# Minibinder variants against a Bacillaceae RNA 2',3'-cyclic phosphodiesterase

The target is RNA 2',3'-cyclic phosphodiesterase from Bacillaceae.

Target sequence: MIKTHYFIAVTLEEKIKEQLAKWSESVKSHFPFRTWVHQQDYHITLAFLGETPTEKGEAVCEKLHEIGQQHERFSLTLAEIGIFGQPRAPRILWQTVEQEQALIALRNDVYGACEHIGFTLDARPFAPHITIARKWQGEEEFSLEKLKSFERVQGCFTVKEVILYRTHLDRVPKYEAIALFPLSH

Starting minibinder: MEDYEVLDLMYEELAKKMPSLAEYNKDAFEDAKKKGEKNFDKFLEENFPDPLAEFFYDIFLKYGLEDFLNQ

Folding the sequences together gives this model.
Amino acid sequence: MIKTHYFIAVTLEEKIKEQLAKWSESVKSHFPFRTWVHQQDYHITLAFLGETPTEKGEAVCEKLHEIGQQHERFSLTLAEIGIFGQPRAPRILWQTVEQEQALIALRNDVYGACEHIGFTLDARPFAPHITIARKWQGEEEFSLEKLKSFERVQGCFTVKEVILYRTHLDRVPKYEAIALFPLSH
Amino acid sequence: MEDYEVLDLMYEELAKKMPSLAEYNKDAFEDAKKKGEKNFDKFLEENFPDPLAEFFYDIFLKYGLEDFLNQ
Repeated sequence: MIKTHYFIAVTLEEKIKEQLAKWSESVKSHFPFRTWVHQQDYHITLAFLGETPTEKGEAVCEKLHEIGQQHERFSLTLAEIGIFGQPRAPRILWQTVEQEQALIALRNDVYGACEHIGFTLDARPFAPHITIARKWQGEEEFSLEKLKSFERVQGCFTVKEVILYRTHLDRVPKYEAIALFPLSH
Repeated sequence: MEDYEVLDLMYEELAKKMPSLAEYNKDAFEDAKKKGEKNFDKFLEENFPDPLAEFFYDIFLKYGLEDFLNQ
């Protein structure tokens, strides 16, 4: 049985989503990954909640509203393209961002609020990233050097809100924004 | 390592780190074992959103089990 899950994330500005999607199309034929993430699904996860009964969901929304009032909007700058998994057959291709203390602070508050509500969260260190593609399927070995010879997306975007997402694994795009929580000025 | 043992390891690691999430997803692991699931990429894609699938990819790397994902 497919389960509905919830997670909290920030998203990218539409212009950056479009640029990443165009870049993905431009490299796709040279770098055959099985799955390429839909541009509407690009995000940076702050906390993965999983099962979220109505009462906990209401508490999450109340806390995220408060957090939004306490955190100013901030900029994120795209950094390197990276991979996760075996270097010659990566499992994940991702876009990273330059370190930004405002993002770390926001994530820490979101994470702590969810723990207080009663969620048990992933304790691995926060590693902000935007997943672009999954599962290398090329007949030849993957080469990050070759991929970096293609012009990468450069730029920055403003994080304006925190988003609570609900999952729909039987469709593309997979993630529904069910509530948005604006950050302050 | 047998396919059902890989599924058991995935479940045990999830249960160790995030017990409520493991219980919520327990049926997916039980059904996969009953079906004799051998395609773990398909299993992850069909049952878990990206953030949770990425947790499991980290487990496969930690235990040197990437070859099971290439079947």

All structures and binding outcomes here are predictions from a modelled interface, not measurements.

## The basic patch and the surface around target F48 and K3

Round 1 puts D41P into the starting design, and the variant is predicted to bind worse. In binder helix 3, D41 lies against target R34 and K135 and forms a salt bridge with target R91. Proline retains only the K135 contact. Removing a negative charge from this basic patch is a likely cost, and proline may also strain the helix. The starting design remains the baseline.

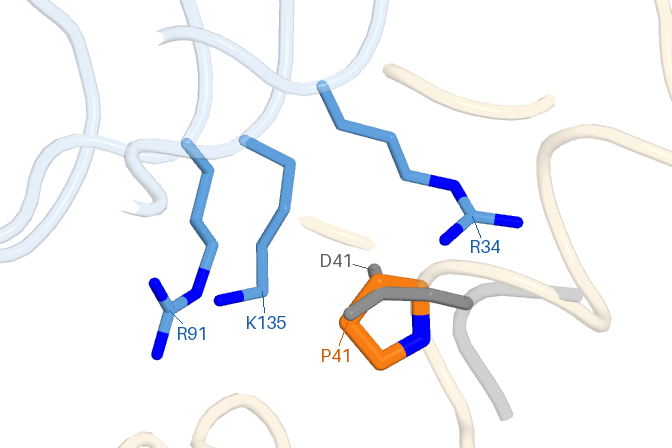
D41P beside target R34, R91 and K135, with the old side chain in gray, the new one in orange and target residues in blue. Dashes in these pictures mark polar contacts in a single prediction; the description keeps to bonds found in a majority of the models.

In round 2, L21T is predicted to be beneficial and enters the baseline. L21, in binder helix 2, rests on target F48, whereas threonine only grazes target F48, L49 and G50. A smaller, more polar side chain may be easier to accommodate here, but the contacts alone do not explain the gain.

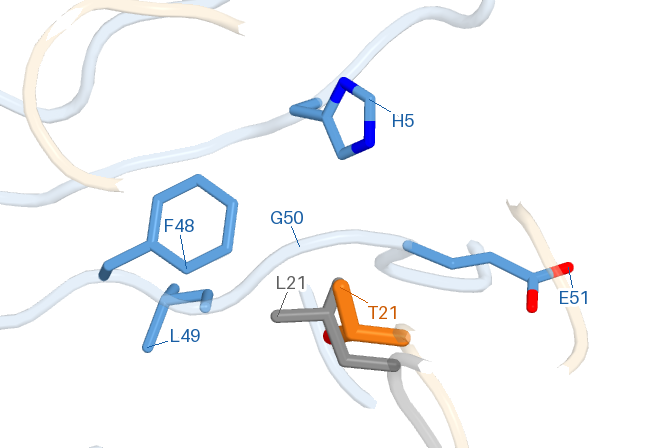
L21T near target F48, L49 and G50.

Round 3 tests L52M, which gives a poorer predicted binder and is dropped. Both side chains reach from binder helix 4 to target F48. With methionine, however, binder P51 loses its contact with target F7, and binder D50 no longer lies against target Y175. The longer, unbranched side chain may disturb the seating of the start of this helix.

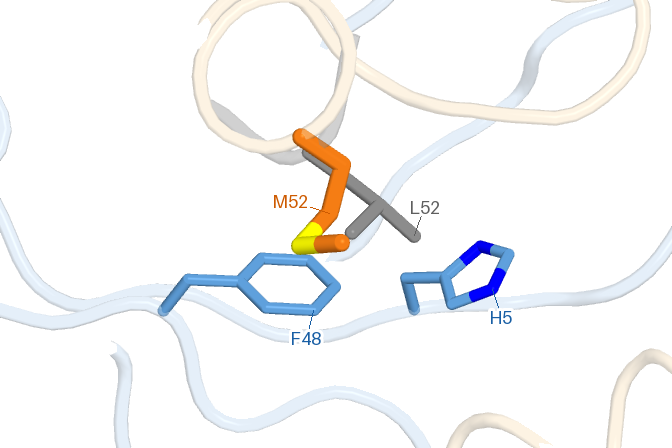
L52M with target H5 and F48.

With A28V in round 4, the modelled interaction gets stronger, and the baseline becomes L21T+A28V. A28, in binder helix 2, has no consistent partner on the target, while valine reaches target K3. Its extra methyl groups plausibly cover the hydrocarbon portion of the lysine side chain. Elsewhere, binder D41 gains contact with target R34.

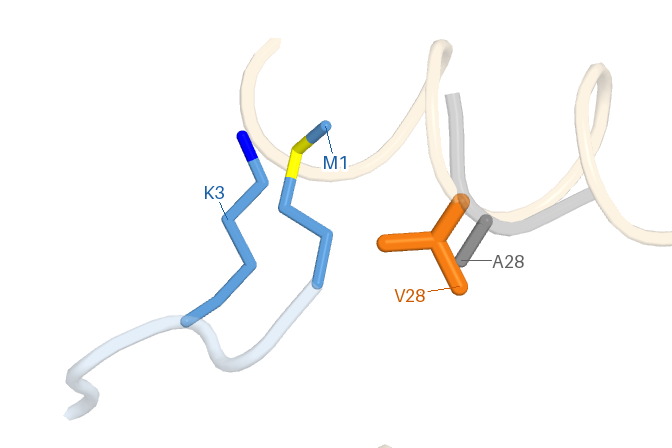
A28V near target M1 and K3.

## The central surface and its charged borders

Round 5 introduces P49Y, which is predicted to bind far more weakly and is not kept. P49 sits in the binder loop before helix 4, nestled among target H5, F48, T167, L169 and Y175. The tyrosine variant cannot be placed reliably, so its contacts are unknown. A large aromatic ring probably does not fit this space, and the loop may also depend on proline's rigidity.

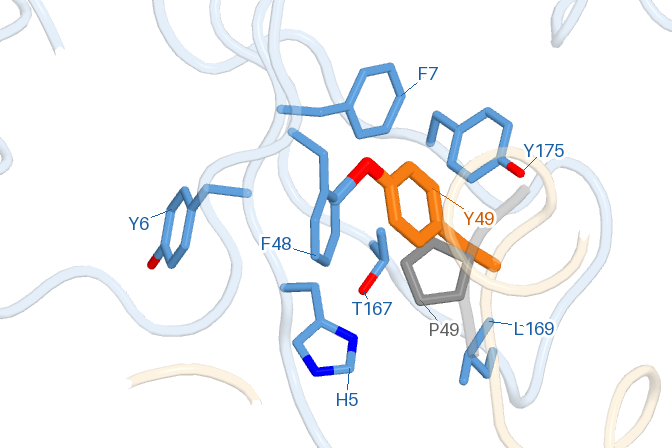
P49Y among target H5, F48, T167, L169 and Y175.

D41Y, in round 6, is predicted to be neutral, so the baseline keeps D41. In that baseline, the aspartate forms salt bridges with target R34 and R91. Tyrosine gives these up, but still lies against target R34 and K135 and adds a hydrogen bond to target T35. Among other shifts, binder E45 loses its polar links to R34 and T35, while binder D58 gains a salt bridge with target R124. Gains and losses appear to balance. A charge at position 41 is therefore replaceable, which suggests that proline suffers from its backbone constraints or from offering no substitute contact.

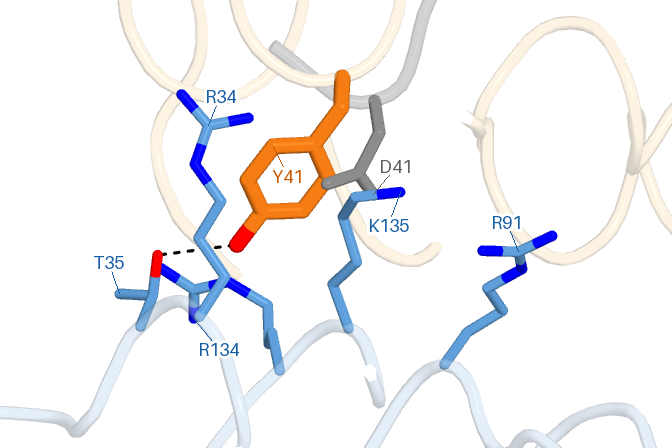
D41Y with target R34, T35, R91 and K135.

In round 7, M18Y makes a much poorer predicted binder and is discarded. From a binder loop, M18 touches target F48, L121 and D122, of which tyrosine keeps only F48. Binder P19 also parts from target T120, and binder Y24 from target H5. New polar links, from binder K17 to target D122 and binder S20 to target E51, evidently do not compensate. Flexible methionine seems to follow this surface better than a rigid ring.

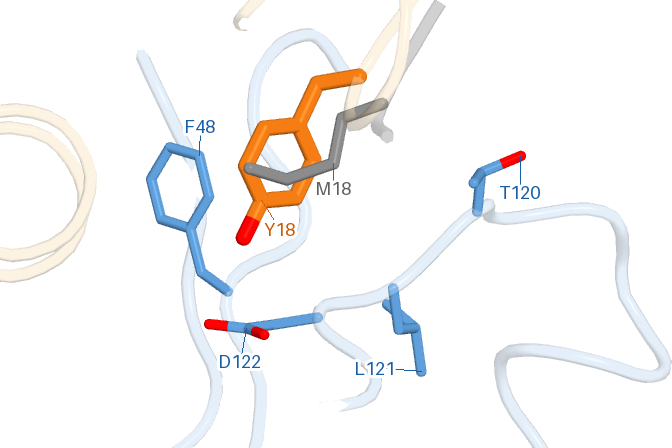
M18Y beside target F48, T120, L121 and D122.

Round 8 tests D50W, which is predicted to be strongly deleterious and is not carried forward. At the start of binder helix 4, D50 forms salt bridges with target R134 and K174 and hydrogen bonds with target Y175. Tryptophan keeps the backbone bond to Y175, lies against target I92, T131 and R134, and hydrogen bonds to T131. The salt bridges disappear, however, and binder M18 loses target L121 and D122. Added bulk appears to be a poor substitute for a small acid between basic side chains.

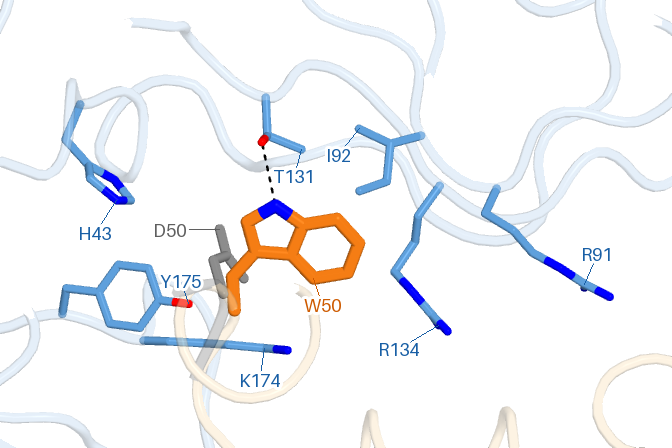
D50W among target I92, T131, R134, K174 and Y175.

## The target's F84–R91 segment and the interface rim

The E66F variant of round 9 is predicted to bind more tightly, making L21T+A28V+E66F the baseline. In binder helix 5, E66 touches only target Q86, while phenylalanine spreads across target G85, Q86 and R91. The flat ring probably suits the exposed backbone at the glycine and the long arginine side chain. Elsewhere, binder T21, K42 and D58 gain contact with target F48, R34 and F84, respectively, while binder D41 loses packing against R34 and binder L69 against R91. Part of the effect may thus come from a wider adjustment.

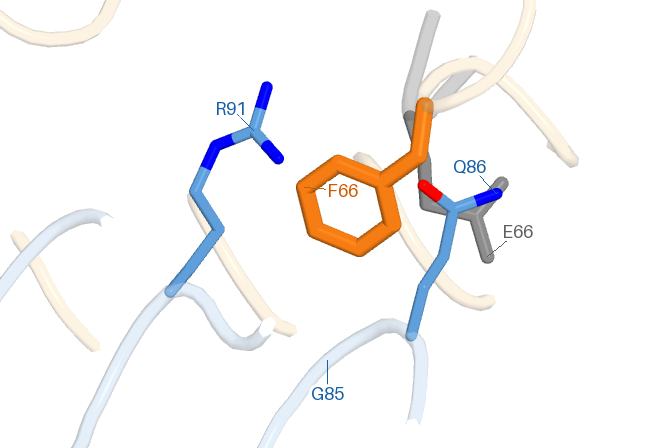
E66F with target G85, Q86 and R91.

In round 10, E45D leaves predicted binding about the same and is not adopted. Either acid, in binder helix 3, forms a salt bridge with target R34 and a hydrogen bond with target T35. The shorter aspartate loses packing against T35 but adds a salt bridge with target R134, apparently an even trade.

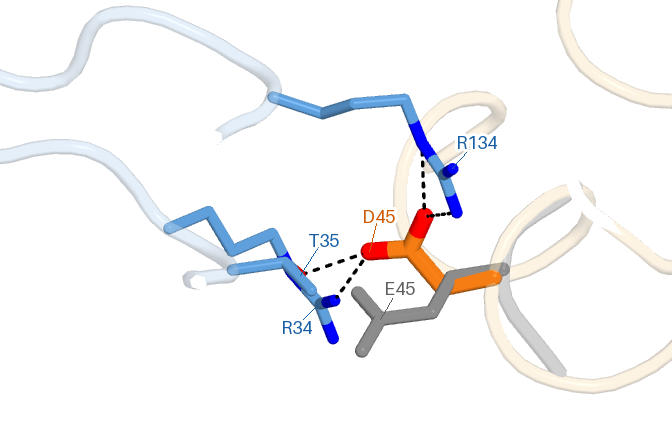
E45D beside target R34, T35 and R134.

Round 11 brings D58G, with little change in the modelled interaction and none to the baseline. D58, in binder helix 4, rests against target F84 and R124, which glycine hardly reaches. Binder F55 meanwhile gains contact with target D122. Either this offsets the loss or the aspartate contributes little.

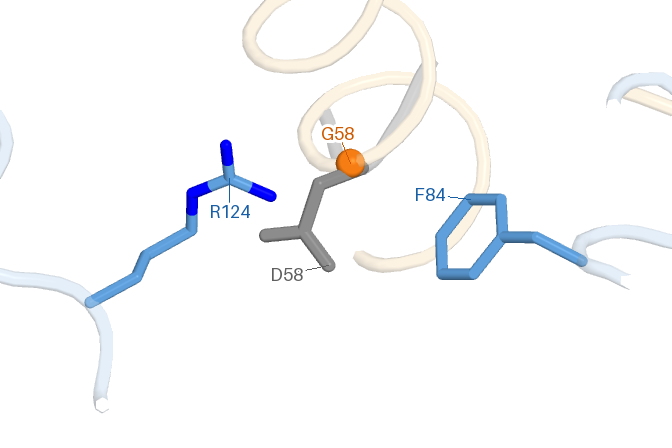
D58G near target F84 and R124.

E46N is predicted to be neutral in round 12, and the baseline stands. Both glutamate and asparagine, in binder helix 3, only brush target I2 and L169. The position probably lies too far out for its charge to matter much.

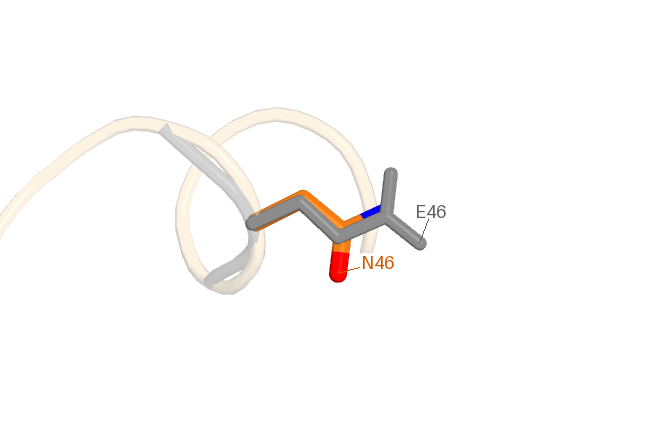
E46N on the binder, with no target residue near enough to be drawn.

With N25R in round 13, the modelled interaction gets weaker, so N25 stays. This asparagine in binder helix 2 hydrogen bonds to target H5. Arginine lies against target K3 and H5 without that bond, and binder T21, V28 and P49 lose their respective contacts with target F48, K3 and L169. The long side chain may crowd its neighbours, and its positive charge may sit poorly beside K3.

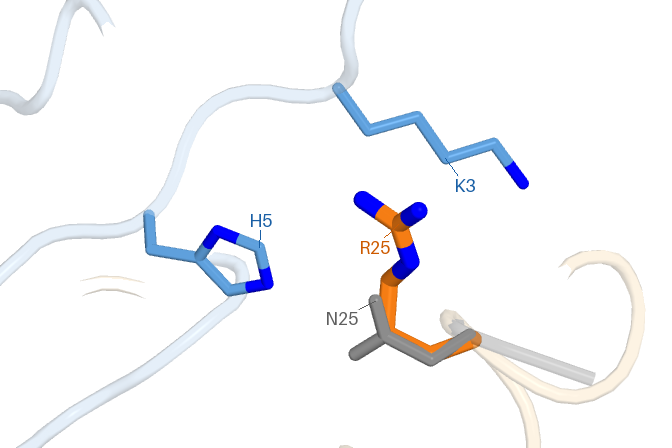
N25R with target K3 and H5.

Round 14 tests D58N, which is predicted to bind about as well as the baseline and is not retained. Asparagine preserves the contacts with target F84 and R124 and adds a hydrogen bond to R124, while binder T21 slips from target F48. Together with D58G, this suggests that position 58 needs neither a charge nor a particular shape.

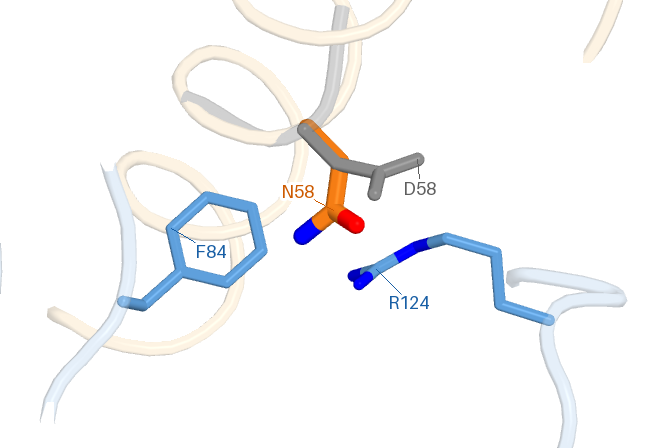
D58N beside target F84 and R124.

In round 15, N47V has no clear effect on predicted binding and is left out. N47, in binder helix 3, makes only glancing contact with target H5 and L169, and valine is similarly marginal against target M1 and L169. Binder T21 loses target F48 and binder F66 loses target G85, without evident cost.

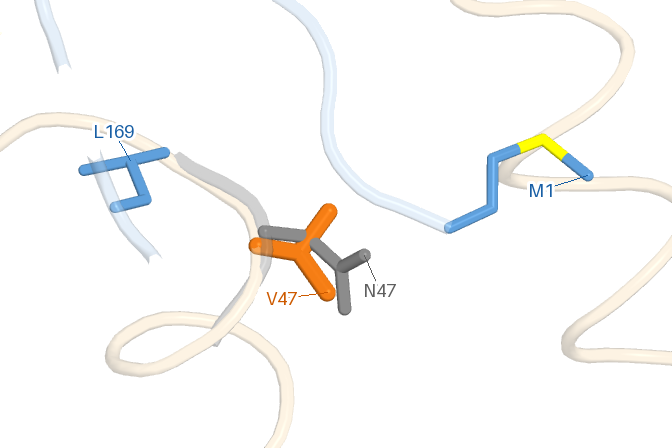
N47V near target M1 and L169.

## The interface as a whole

The best design is L21T+A28V+E66F. It is predicted to bind far better than the starting design, and its interface is modelled with confidence.

Final minibinder: MEDYEVLDLMYEELAKKMPSTAEYNKDVFEDAKKKGEKNFDKFLEENFPDPLAEFFYDIFLKYGLFDFLNQ

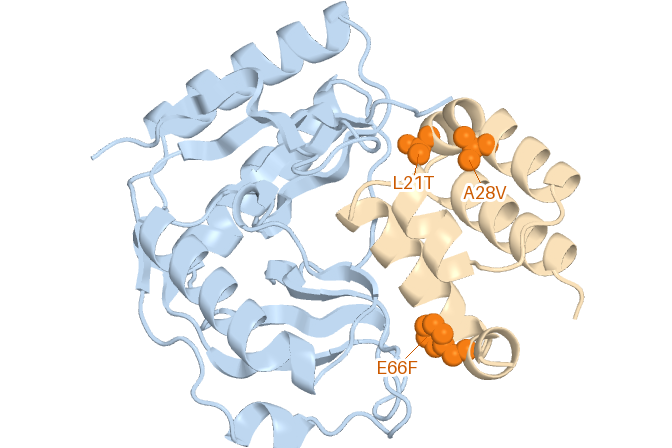
The final complex, with the target in pale blue, the binder in pale orange and the side chains of L21T+A28V+E66F as orange spheres.

The predictions favor a closely fitted centre built on binder residues 49 to 52: a compact proline at 49, a small acid at 50 facing target R134 and K174, and leucine at 52 against target F48. Flexible methionine at binder position 18 and a short hydrogen-bonding side chain at 25 support this centre. Other binder residues are well engaged but untested by mutation: P51 against target F7, T45 and F48, E54 hydrogen bonded to target H129 and T131, and Y57 against target F84, R91 and I92.

Around that centre, the predictions favor small, polar threonine at binder position 21, valine at 28 against target K3, and an aromatic ring at 66 across target G85, Q86 and R91. Binder position 41 accepts aspartate or tyrosine, 45 accepts either acid, and 46, 47 and 58 tolerate the mutations tried.

The largest predicted losses come from bulky aromatic residues at binder positions 18, 49 and 50. Proline at 41, methionine at 52 and arginine at 25 are also disfavored. In these models, new contacts are most useful when they extend the edge of the interface and leave its central fit and charge pairing intact.